# Designing a minibinder against 6-phosphogluconolactonase

The target is 6-phosphogluconolactonase from *Amorphochlora amoebiformis*, an enzyme of the pentose phosphate pathway. The sequence used here may be one domain of it.

Target sequence: MPGAGPRHLCMHPKMNIAYVVNELDSSVSVIPLDNHGHPKNTTQVVGSLPNGFQAESTTAEILFHPSGSFVYVSNRVVGGEGIISCFKVDKQTGRLQAQSYHGSGGVCPRAMEMFADGRIMVVLNQDSDSIVSLFVDGSDGSLKTTGFKACCPSPVAAVSLN

The site is built largely from strands. The target's F115, I120, V122, L124, I131, F135 and F148 offer nonpolar surface, while R110, E113, D117 and R119 add charge. The stretch from P153 to L161 also presents backbone that a binder strand can pair with.

The starting design is a 73-residue minibinder that meets this site mainly through four strands.

Starting design: RRSVRRRLVSSSESSERIGGRPRYFVTQEFELTLRDGRRIRRDLLEIVGERDPDDRRSVVRLREREVAEEDER

Folding the sequences together gives this model.
């Protein structure tokens, strides 16, 4: 069954670049690939959360917006609401720039998935037994709650069936 | 100006034996009405949580089907 664990890696939709979550370091590495799919030198490492963020956290999943303009990572925060980080993707280089940070709508956001052609993000909050949805602003990648919430015991992975 | 309204259409719980083991399912179906300027889109979002009785963790299946898209008025 696909989607059983957190996605720690995703590919740029058009460029030959891998984006890898470093869970223990709470960071994302931007790694171009050669024509045979082998990694080249890492071109960028960005922190998943703002510099100086105090609470213990680990990064869980990474997800590209279908437009290719944004990438999101989910952060499990000890003792509090999870955080979803939004990075803008440079069209020419594939490098990441921190754009915004949003509450996950629950605790321990282990998985995320896009719906409605990238207009809705669904977030699986493992430790609050909840699935929530967020509006996605296509112009700046920002997220805002829709008010939707479903109860689901310890959701850990999502599989999209169309 | 964007908005979403949601309506729970159905919710059910069931169990099935698969390979001699019980598996539990929670299925919820929501109708989402999305408004974006003058455009109105209605989708059905199906959320199916699946788990073993001895495993609290759920794997979630998500399915979306567009029902209608129209201009307001």
């Amino acid at each position: 069954m696909p989607g059983a664990g957190p996605r720690h890696l995703c590919m740029h939709p058009k460029m030959n670049i891998a984006y890898v979550v470093n869970e223990l370091d709470s960071s994302v590495s931007v790694i171009p690939l050669d024509n045979h799919g082998h990694p080249k030198n890492t071109t960028q490492v960005v922190g998943s959360l703002p510099n100086g963020f105090q609470a213990e956290s680990t990064t869980a999943e990474i997800l590209f917006h279908p437009s290719g303009s944004f990438v999101y990572v989910s952060n499990r925060v000890v003792g509090g609401e999870g955080i979803i980080s939004c990075f803008k993707v440079d069209k020419q280089t594939g490098r990441l720039q921190a754009q915004s940070y949003h509450g996950s709508g629950g605790v321990c956001p282990r998985a995320m998935e896009m719906f409605a052609d990238g207009r809705i993000m669904v977030v699986l909050n493992q430790d609050s037994d909840s699935i929530v949805s967020l509006f996605v602003d296509g112009s700046d990648g920002s997220l805002k709650t829709t008010g939707f919430k479903a109860c689901c015991p310890s959701p850990v992975a999502a599989v999209s069936l169309n | 100006r964007r908005s979403v309204r949601r309506r729970l259409v159905s919710s059910s719980e069931s169990s099935e034996r698969i390979g001699g083991r019980p598996r539990y399912f929670v299925t919820q179906e929501f109708e989402l009405t999305l408004r974006d300027g003058r455009r109105i889109r209605r989708d059905l979002l199906e959320i199916v949580g699946e788990r073993d009785p001895d495993d609290r963790r759920s794997v979630v299946r998500l399915r979306e089907r567009e029902v209608a898209e129209e201009d307001e008025r």

Structures and outcomes alike are computed here; they are plausible, but no experiment has checked them. Each design below changes the best design so far, and its substitutions are kept only if it is predicted to do better.

## S3L and E64T

What happens when S3 on strand 1 becomes leucine and E64 on strand 4 becomes threonine? The design underperforms the best design so far in silico, so the starting design stands. There, E64 packs against the target's F115 and its side chain H-bonds to the backbone of A116, while S3 only grazes F135. The new contacts are not predicted with confidence. Threonine is shorter and uncharged, so it may not replace what E64 does.

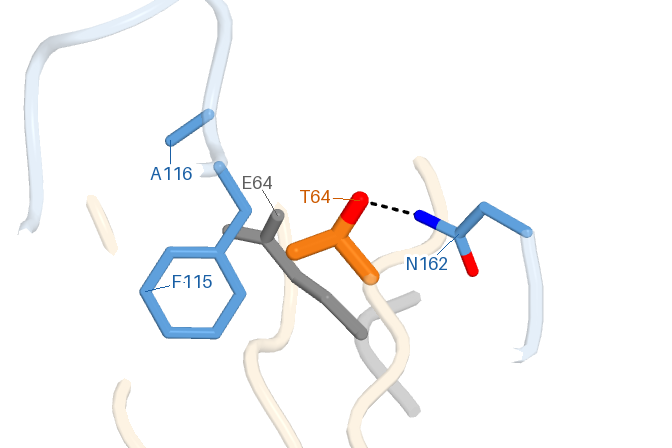
E64T near the target's F115, A116 and N162, with the old side chain gray, the new one orange and the target's residues blue. Dashes in these pictures mark polar contacts in a single prediction; a bond that most other predictions lack is treated as absent in the text.

## S58E and L62W

Can strand 4 take glutamate at S58 and tryptophan at L62? This design is expected to be a far weaker binder, and neither substitution is kept. S58 pairs through its backbone with the target's P153, S154 and V156, and its side chain H-bonds to the backbone of P153. L62 packs on E113 and F115 and pairs with V159 and L161. No reliable new arrangement emerges. Tryptophan is much bulkier than leucine and may crowd its neighbors.

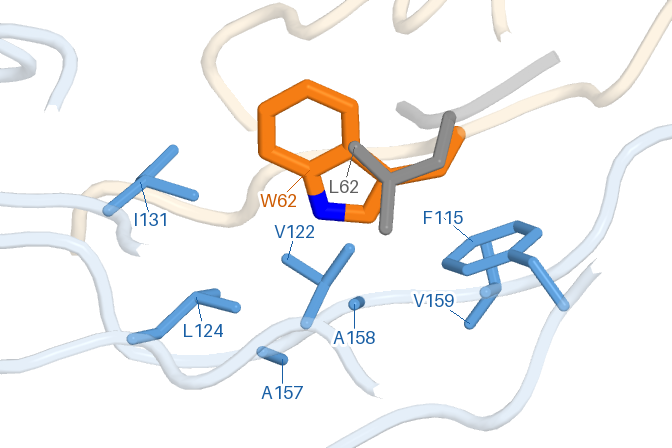
L62W, drawn with the target's F115, V122, L124, I131, A157, A158 and V159.

## R6F, G49V, R57I and R61W

What if three arginines, R6 on strand 1 and R57 and R61 on strand 4, turn nonpolar while G49 on strand 3 becomes valine? In silico the design underperforms, and the best design so far is unchanged. R6 packs on the target's F148 and H-bonds to the backbone of G147; R57 lies on S154 and V156, R61 on L161, and G49 just touches C152. The replacements' contacts remain uncertain. Losing the long, charged side chain of R57 may contribute, but four changes came together.

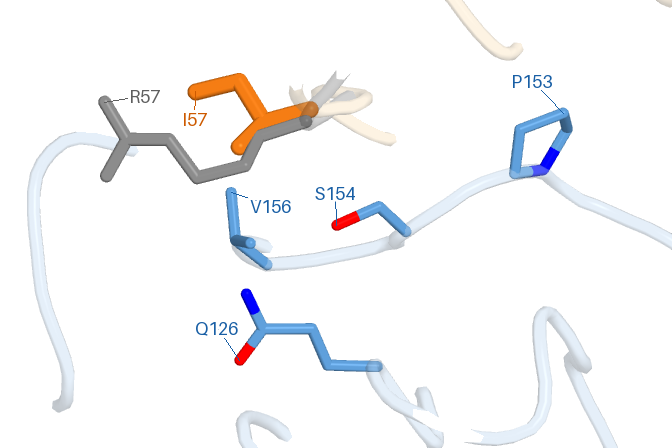
R57I beside the target's Q126, P153, S154 and V156.

## E50M, R57M, V60L and R61D

Does the interface accept E50M on strand 3 with R57M, V60L and R61D on strand 4? It is expected to be a far weaker binder, so all four are dropped. V60 packs on the target's L124 and I131 and pairs with the backbone of A157 and V159. R57 covers S154 and V156, R61 covers L161, and E50 has no steady contact. The model gives no dependable view of the new contacts. Leucine's extra bulk at V60 may be hard to fit.

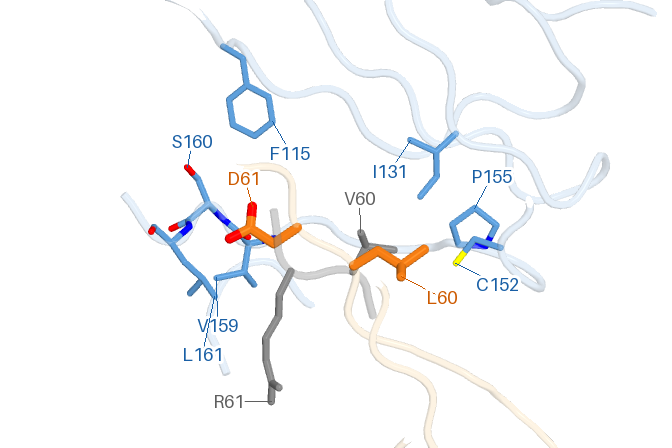
V60L and R61D laid onto the earlier design's pose, near the target's F115, I131, C152, P155, V159, S160 and L161.

## L45H, I47V, E50I and R56K

How does the design fare with L45H, I47V and E50I on strand 3 and R56K on strand 4? It underperforms by a large margin in silico, and the best design so far stays. L45 packs on the target's F115 and F148, and I47 on I131 and F148. R56 forms a salt bridge with D129 and packs on S154, whereas E50 makes no steady contact. The new side chains have no trustworthy placement. Histidine is more polar than leucine, which may suit the two phenylalanines less well.

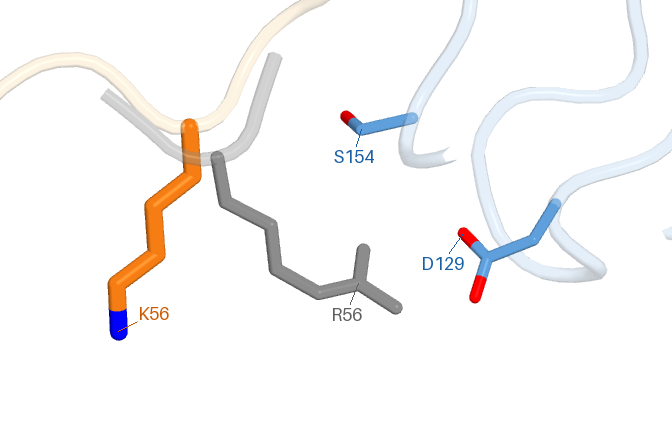
R56K near the target's D129 and S154.

## V4L and L45V

Can a larger V4 on strand 1 and a smaller L45 on strand 3 work together, both staying nonpolar? The design is expected to be a weaker binder, so V4 and L45 remain. V4 packs on the target's F135 and T146, and L45 on F115 and F148. How the new pair would sit is unclear. Since polarity barely changes, side-chain size or shape may matter here, though the two effects cannot be separated.

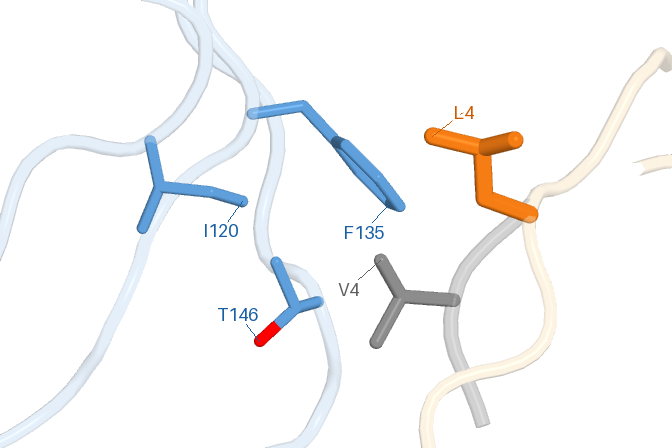
V4L laid onto the earlier design's pose, with the target's I120, F135 and T146.

## R41L and R57F

What follows if R41 on strand 3 becomes leucine and R57 on strand 4 becomes phenylalanine? The result underperforms in silico, and both arginines are retained. R41 forms a salt bridge with the target's D117, despite the like charge of R119 nearby; R57 packs on S154 and V156. The replacement contacts are not settled. Leucine carries no charge and cannot keep the salt bridge, a likely part of the loss.

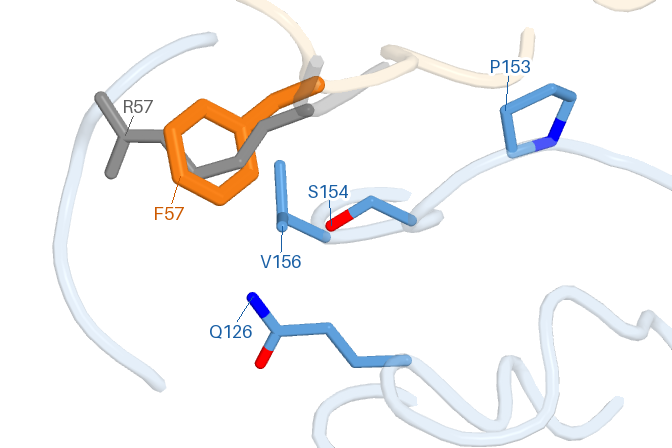
R57F beside the target's Q126, P153, S154 and V156.

## R51K and R63Q

Is a gentler change tolerated, with R51K on strand 3 keeping its charge and R63Q on strand 4 staying polar? This design, too, is expected to bind less strongly, and the best design so far carries on. R51 merely brushes the target's P153, while R63 packs on L161. Nothing firm can be said about the new contacts. Glutamine is shorter than arginine and may cover L161 less well.

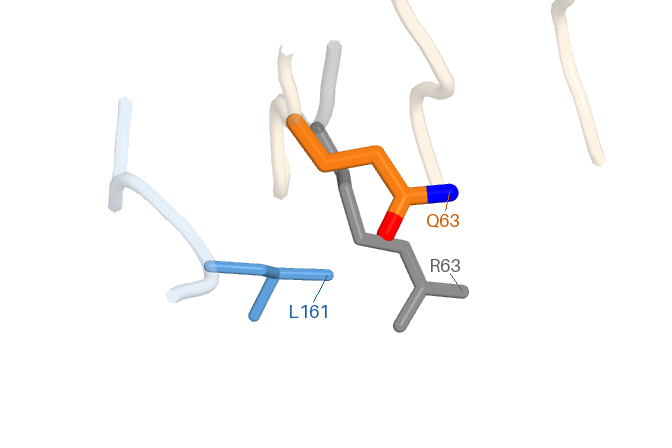
R63Q near the target's L161.

## Q28K, E50R, R57Q and R61M

What do Q28K on strand 2, E50R on strand 3, and R57Q and R61M on strand 4 do together? They make a design that underperforms in silico, so none is adopted. Q28 lightly touches the target's A150 and C151; R57 packs on S154 and V156, and R61 on L161. E50 has no steady partner, so contacts cannot explain its share. The new positions are unresolved. Glutamine is shorter than arginine and uncharged, perhaps a poorer cover at position 57.

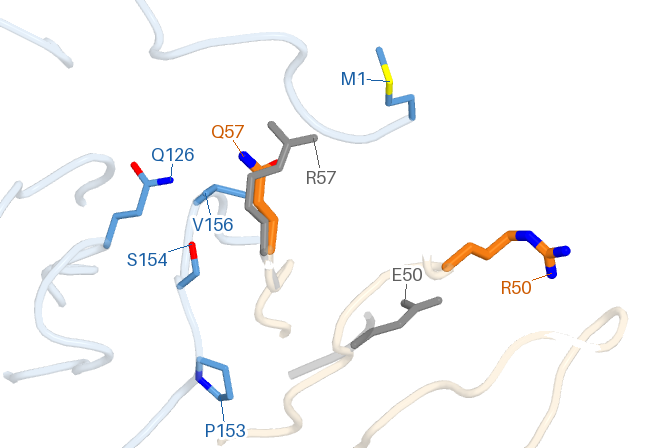
R57Q and E50R, drawn with the target's M1, Q126, P153, S154 and V156.

## R2K, I47L, R57M and V59Y

Could R2K on strand 1, I47L on strand 3, and R57M and V59Y on strand 4 improve matters? The design is expected to be a weaker binder, leaving the best design so far in place. R2 packs on the target's F135 and H-bonds to the backbone of V136. I47 packs on I131 and F148, R57 on S154 and V156, and V59 skims M1, A157 and V159. The altered contacts cannot be read reliably. Tyrosine is far larger than valine and may be crowded.

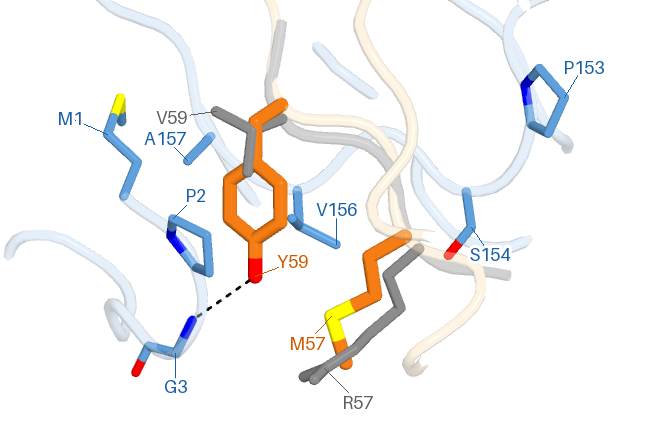
V59Y and R57M near the target's M1, P2, G3, P153, S154, V156 and A157.

## L45F and S58D

Would phenylalanine at L45 on strand 3 and aspartate at S58 on strand 4 serve better? In silico this design underperforms, and L45 and S58 stay. L45 packs on the target's F115 and F148. S58 pairs with the backbone of P153, S154 and V156, with a side-chain H-bond to the backbone of P153. The model is unsure where the replacements go. Aspartate puts a charge where a small neutral residue sat, which may be unwelcome.

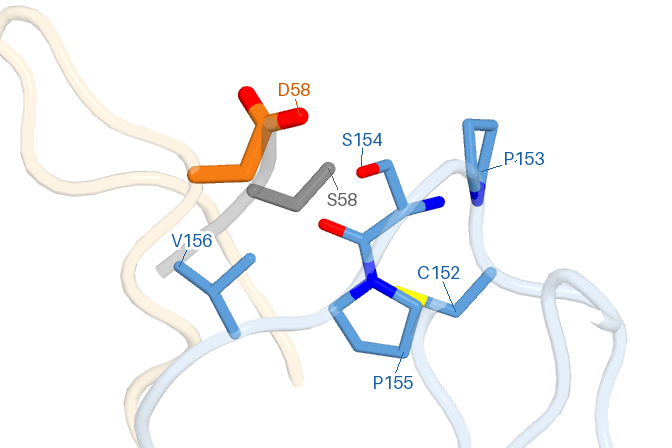
S58D beside the target's C152, P153, S154, P155 and V156.

## V4E, L45I, E50Q and R63L

What becomes of the design with V4E on strand 1, L45I and E50Q on strand 3, and R63L on strand 4? It is expected to be a weaker binder, and all four revert. V4 packs on the target's F135 and T146, L45 on F115 and F148, and R63 on L161; E50 holds no steady contact. The new interface is not defined with confidence. A charged glutamate is a poor match for F135, which may be one cause among several.

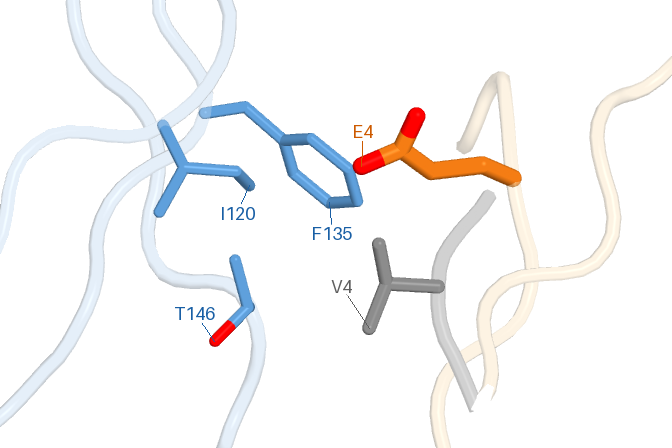
V4E laid onto the earlier design's pose, with the target's I120, F135 and T146.

## R51M and L62I

And if R51 on strand 3 becomes methionine while L62 on strand 4 becomes isoleucine? This design outperforms the previous best by a large margin in silico, so both substitutions are carried forward. M51 now packs on the target's P153, which R51 only brushed. I62 trades E113 for V122, keeping F115 and the backbone pairing with V159 and L161.

The pose also shifts: R6 moves to F135 and the backbone of V136, L8 gains F148, V4 loses F135 and F30 loses F148. Nonpolar methionine may suit proline better than charged arginine, but the two substitutions are not separated.

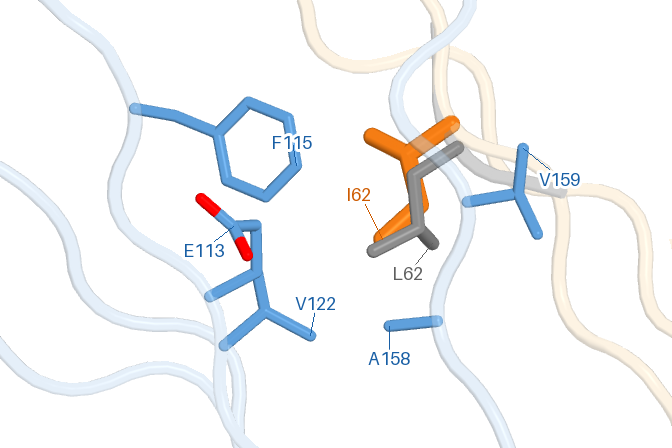
L62I near the target's E113, F115, V122, A158 and V159.

## R57L and R61S

With M51 and I62 in place, can strand 4 spare R57 for leucine and R61 for serine? The design is expected to be a far weaker binder, and both arginines stay. R57 packs on the target's V156, although R110 brings a like charge close; R61 packs on L161. The replacements have no clear placement. Relieving the like charge evidently does not rescue the design, and losing two long side chains may cost it cover.

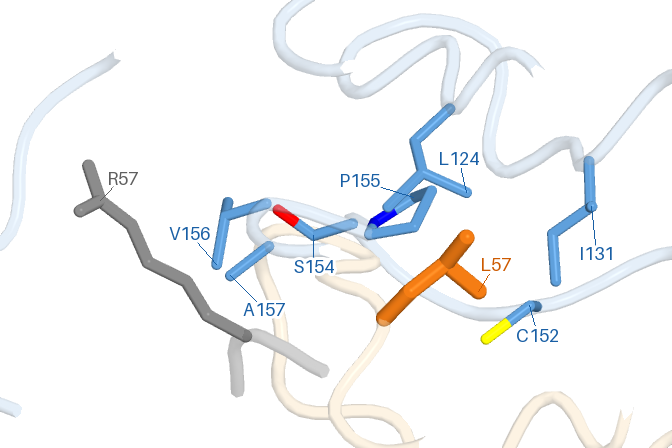
R57L laid onto the earlier design's pose, with the target's L124, I131, C152, S154, P155, V156 and A157.

## R57L and I62H

What if R57L is paired instead with histidine at I62, also on strand 4? It underperforms badly in silico, so the best design so far keeps R57 and I62. R57 packs on the target's V156; I62 packs on F115 and V122 and pairs with the backbone of V159 and L161. The new contacts are again uncertain. Histidine is more polar than isoleucine, probably a drawback against nonpolar neighbors, though R57L may contribute.

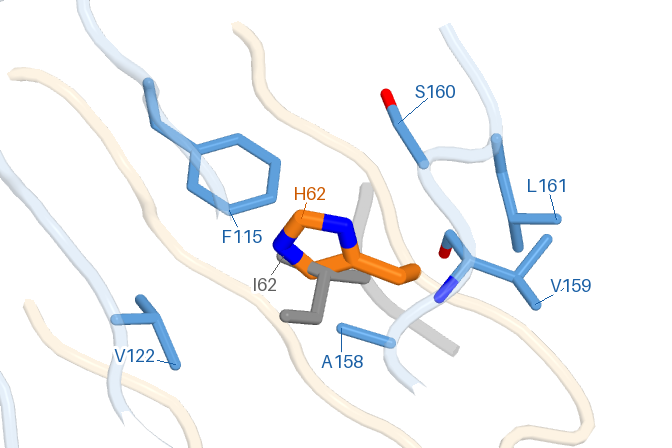
I62H laid onto the earlier design's pose, near the target's F115, V122, A158, V159, S160 and L161.

## R6M, Q28Y, I62F and V67T

How do R6M on strand 1, Q28Y on strand 2, and I62F and V67T on strand 4 perform together? The design is expected to be a far stronger binder than the previous best, and all four are kept. M6 gives up F135 and the H-bond to V136 for packing on the target's I120, S133 and F148. Q28 had packed on F148 and H-bonded to S133; Y28 packs on A150 and its side chain H-bonds to the backbone of C151. F62 keeps its earlier contacts and adds A158, perhaps because phenylalanine is larger. Position 67 has no steady contact either way.

The pose shifts again. S3's backbone H-bonds to R119 and V4 packs on it, though R2 brings a like charge near. Contacts from S11, E13 and Y24 are lost. No single substitution can claim the gain.

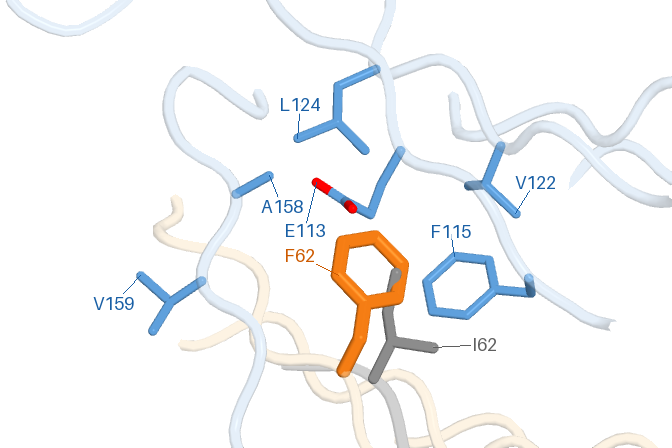
I62F, drawn with the target's E113, F115, V122, L124, A158 and V159.

## F30L, R41Y, F62L and R63L

Can this interface absorb F30L on strand 2, R41Y on strand 3, and F62L and R63L on strand 4? It underperforms by a wide margin in silico, and none is kept. The binder adopts a different pose. L30 leaves the target's F148 for F115 and I120. Y41 packs on A116 and H-bonds to its backbone, but uncharged tyrosine cannot keep the salt bridge with D117. L62 touches only C151, losing F115, V122, A158 and the backbone pairing, while L63 loses L161. The combined losses may outweigh the new contacts.

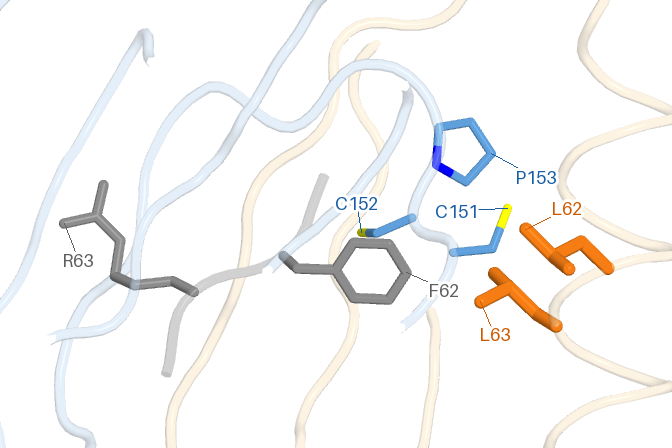
F62L and R63L near the target's C151, C152 and P153, with the old binder laid onto the new pose.

## L8F, R35D, L45M and V60W

What about L8F on strand 1, R35D on strand 2, L45M on strand 3 and V60W on strand 4? The design is expected to be a far weaker binder, so the best design so far is unchanged. L8 packs on the target's F148, L45 on F115, and R35's backbone H-bonds to R119. V60 packs on L124, I131 and P155 and pairs with A157 and V159. The new arrangement is not predicted confidently. Tryptophan is much larger than valine and may not fit.

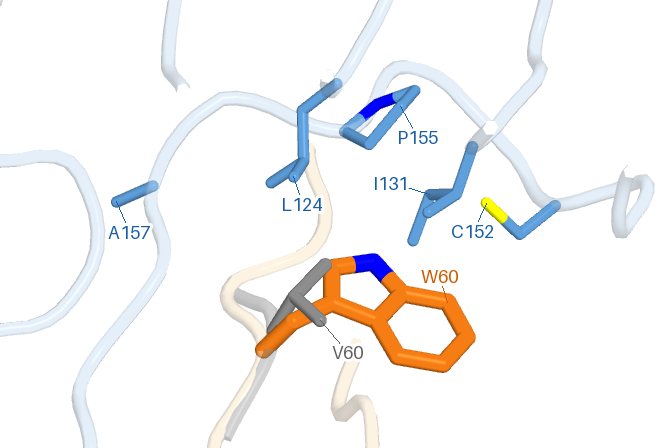
V60W beside the target's L124, I131, C152, P155 and A157.

## The best design overall

The best design combines R51M with R6M, Q28Y, V67T and phenylalanine at position 62. It is predicted to be a far stronger binder than the starting design.

Final design: RRSVRMRLVSSSESSERIGGRPRYFVTYEFELTLRDGRRIRRDLLEIVGEMDPDDRRSVVRFRERETAEEDER

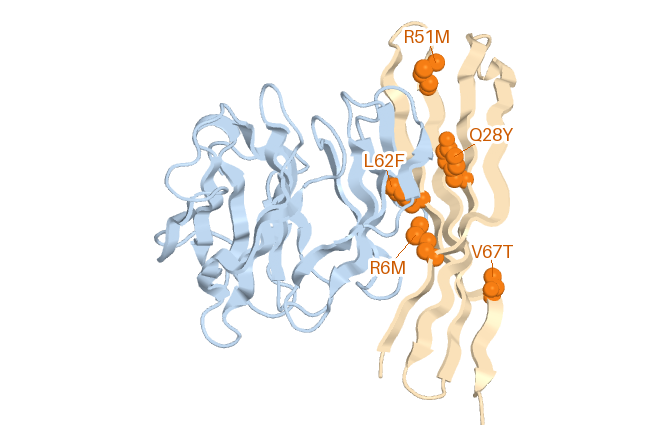
The whole final complex, with the target pale blue, the binder pale orange and the side chains that differ from the start shown as orange spheres.

## What this target wants from a binder

The predictions favor a strand 4 that pairs with the target's backbone from P153 to L161 while presenting carefully sized side chains. At position 62, they favor a nonpolar residue that covers F115 and V122. Isoleucine and then phenylalanine appear in the improved designs, whereas tryptophan and histidine appear in much weaker ones. Leucine also loses to phenylalanine in a group of changes. Position 60 favors compact valine near L124 and I131, and position 58 favors small, neutral serine over an acid.

Around the edges, arginine is favored at 57, 61 and 63, near V156 and L161. Every replacement tried there sits in a losing design, though always alongside other changes. R41 is worth keeping for its salt bridge with D117, and E64 for its contacts with F115 and A116.

On strands 1 to 3, nonpolar side chains suit the surface around F115, I120 and F148. L45 is best left alone: even similar nonpolar replacements appear only in losing designs. Methionine at 6 and 51 and tyrosine at 28 belong to improved designs, but their separate contributions are unknown.

The predictions advise against oversized residues at 60 and 62, polar ones against the nonpolar patch, and casual removal of the edge arginines. Position 50 remains a caution: its changes always accompany losses, yet it has no steady contact to explain them.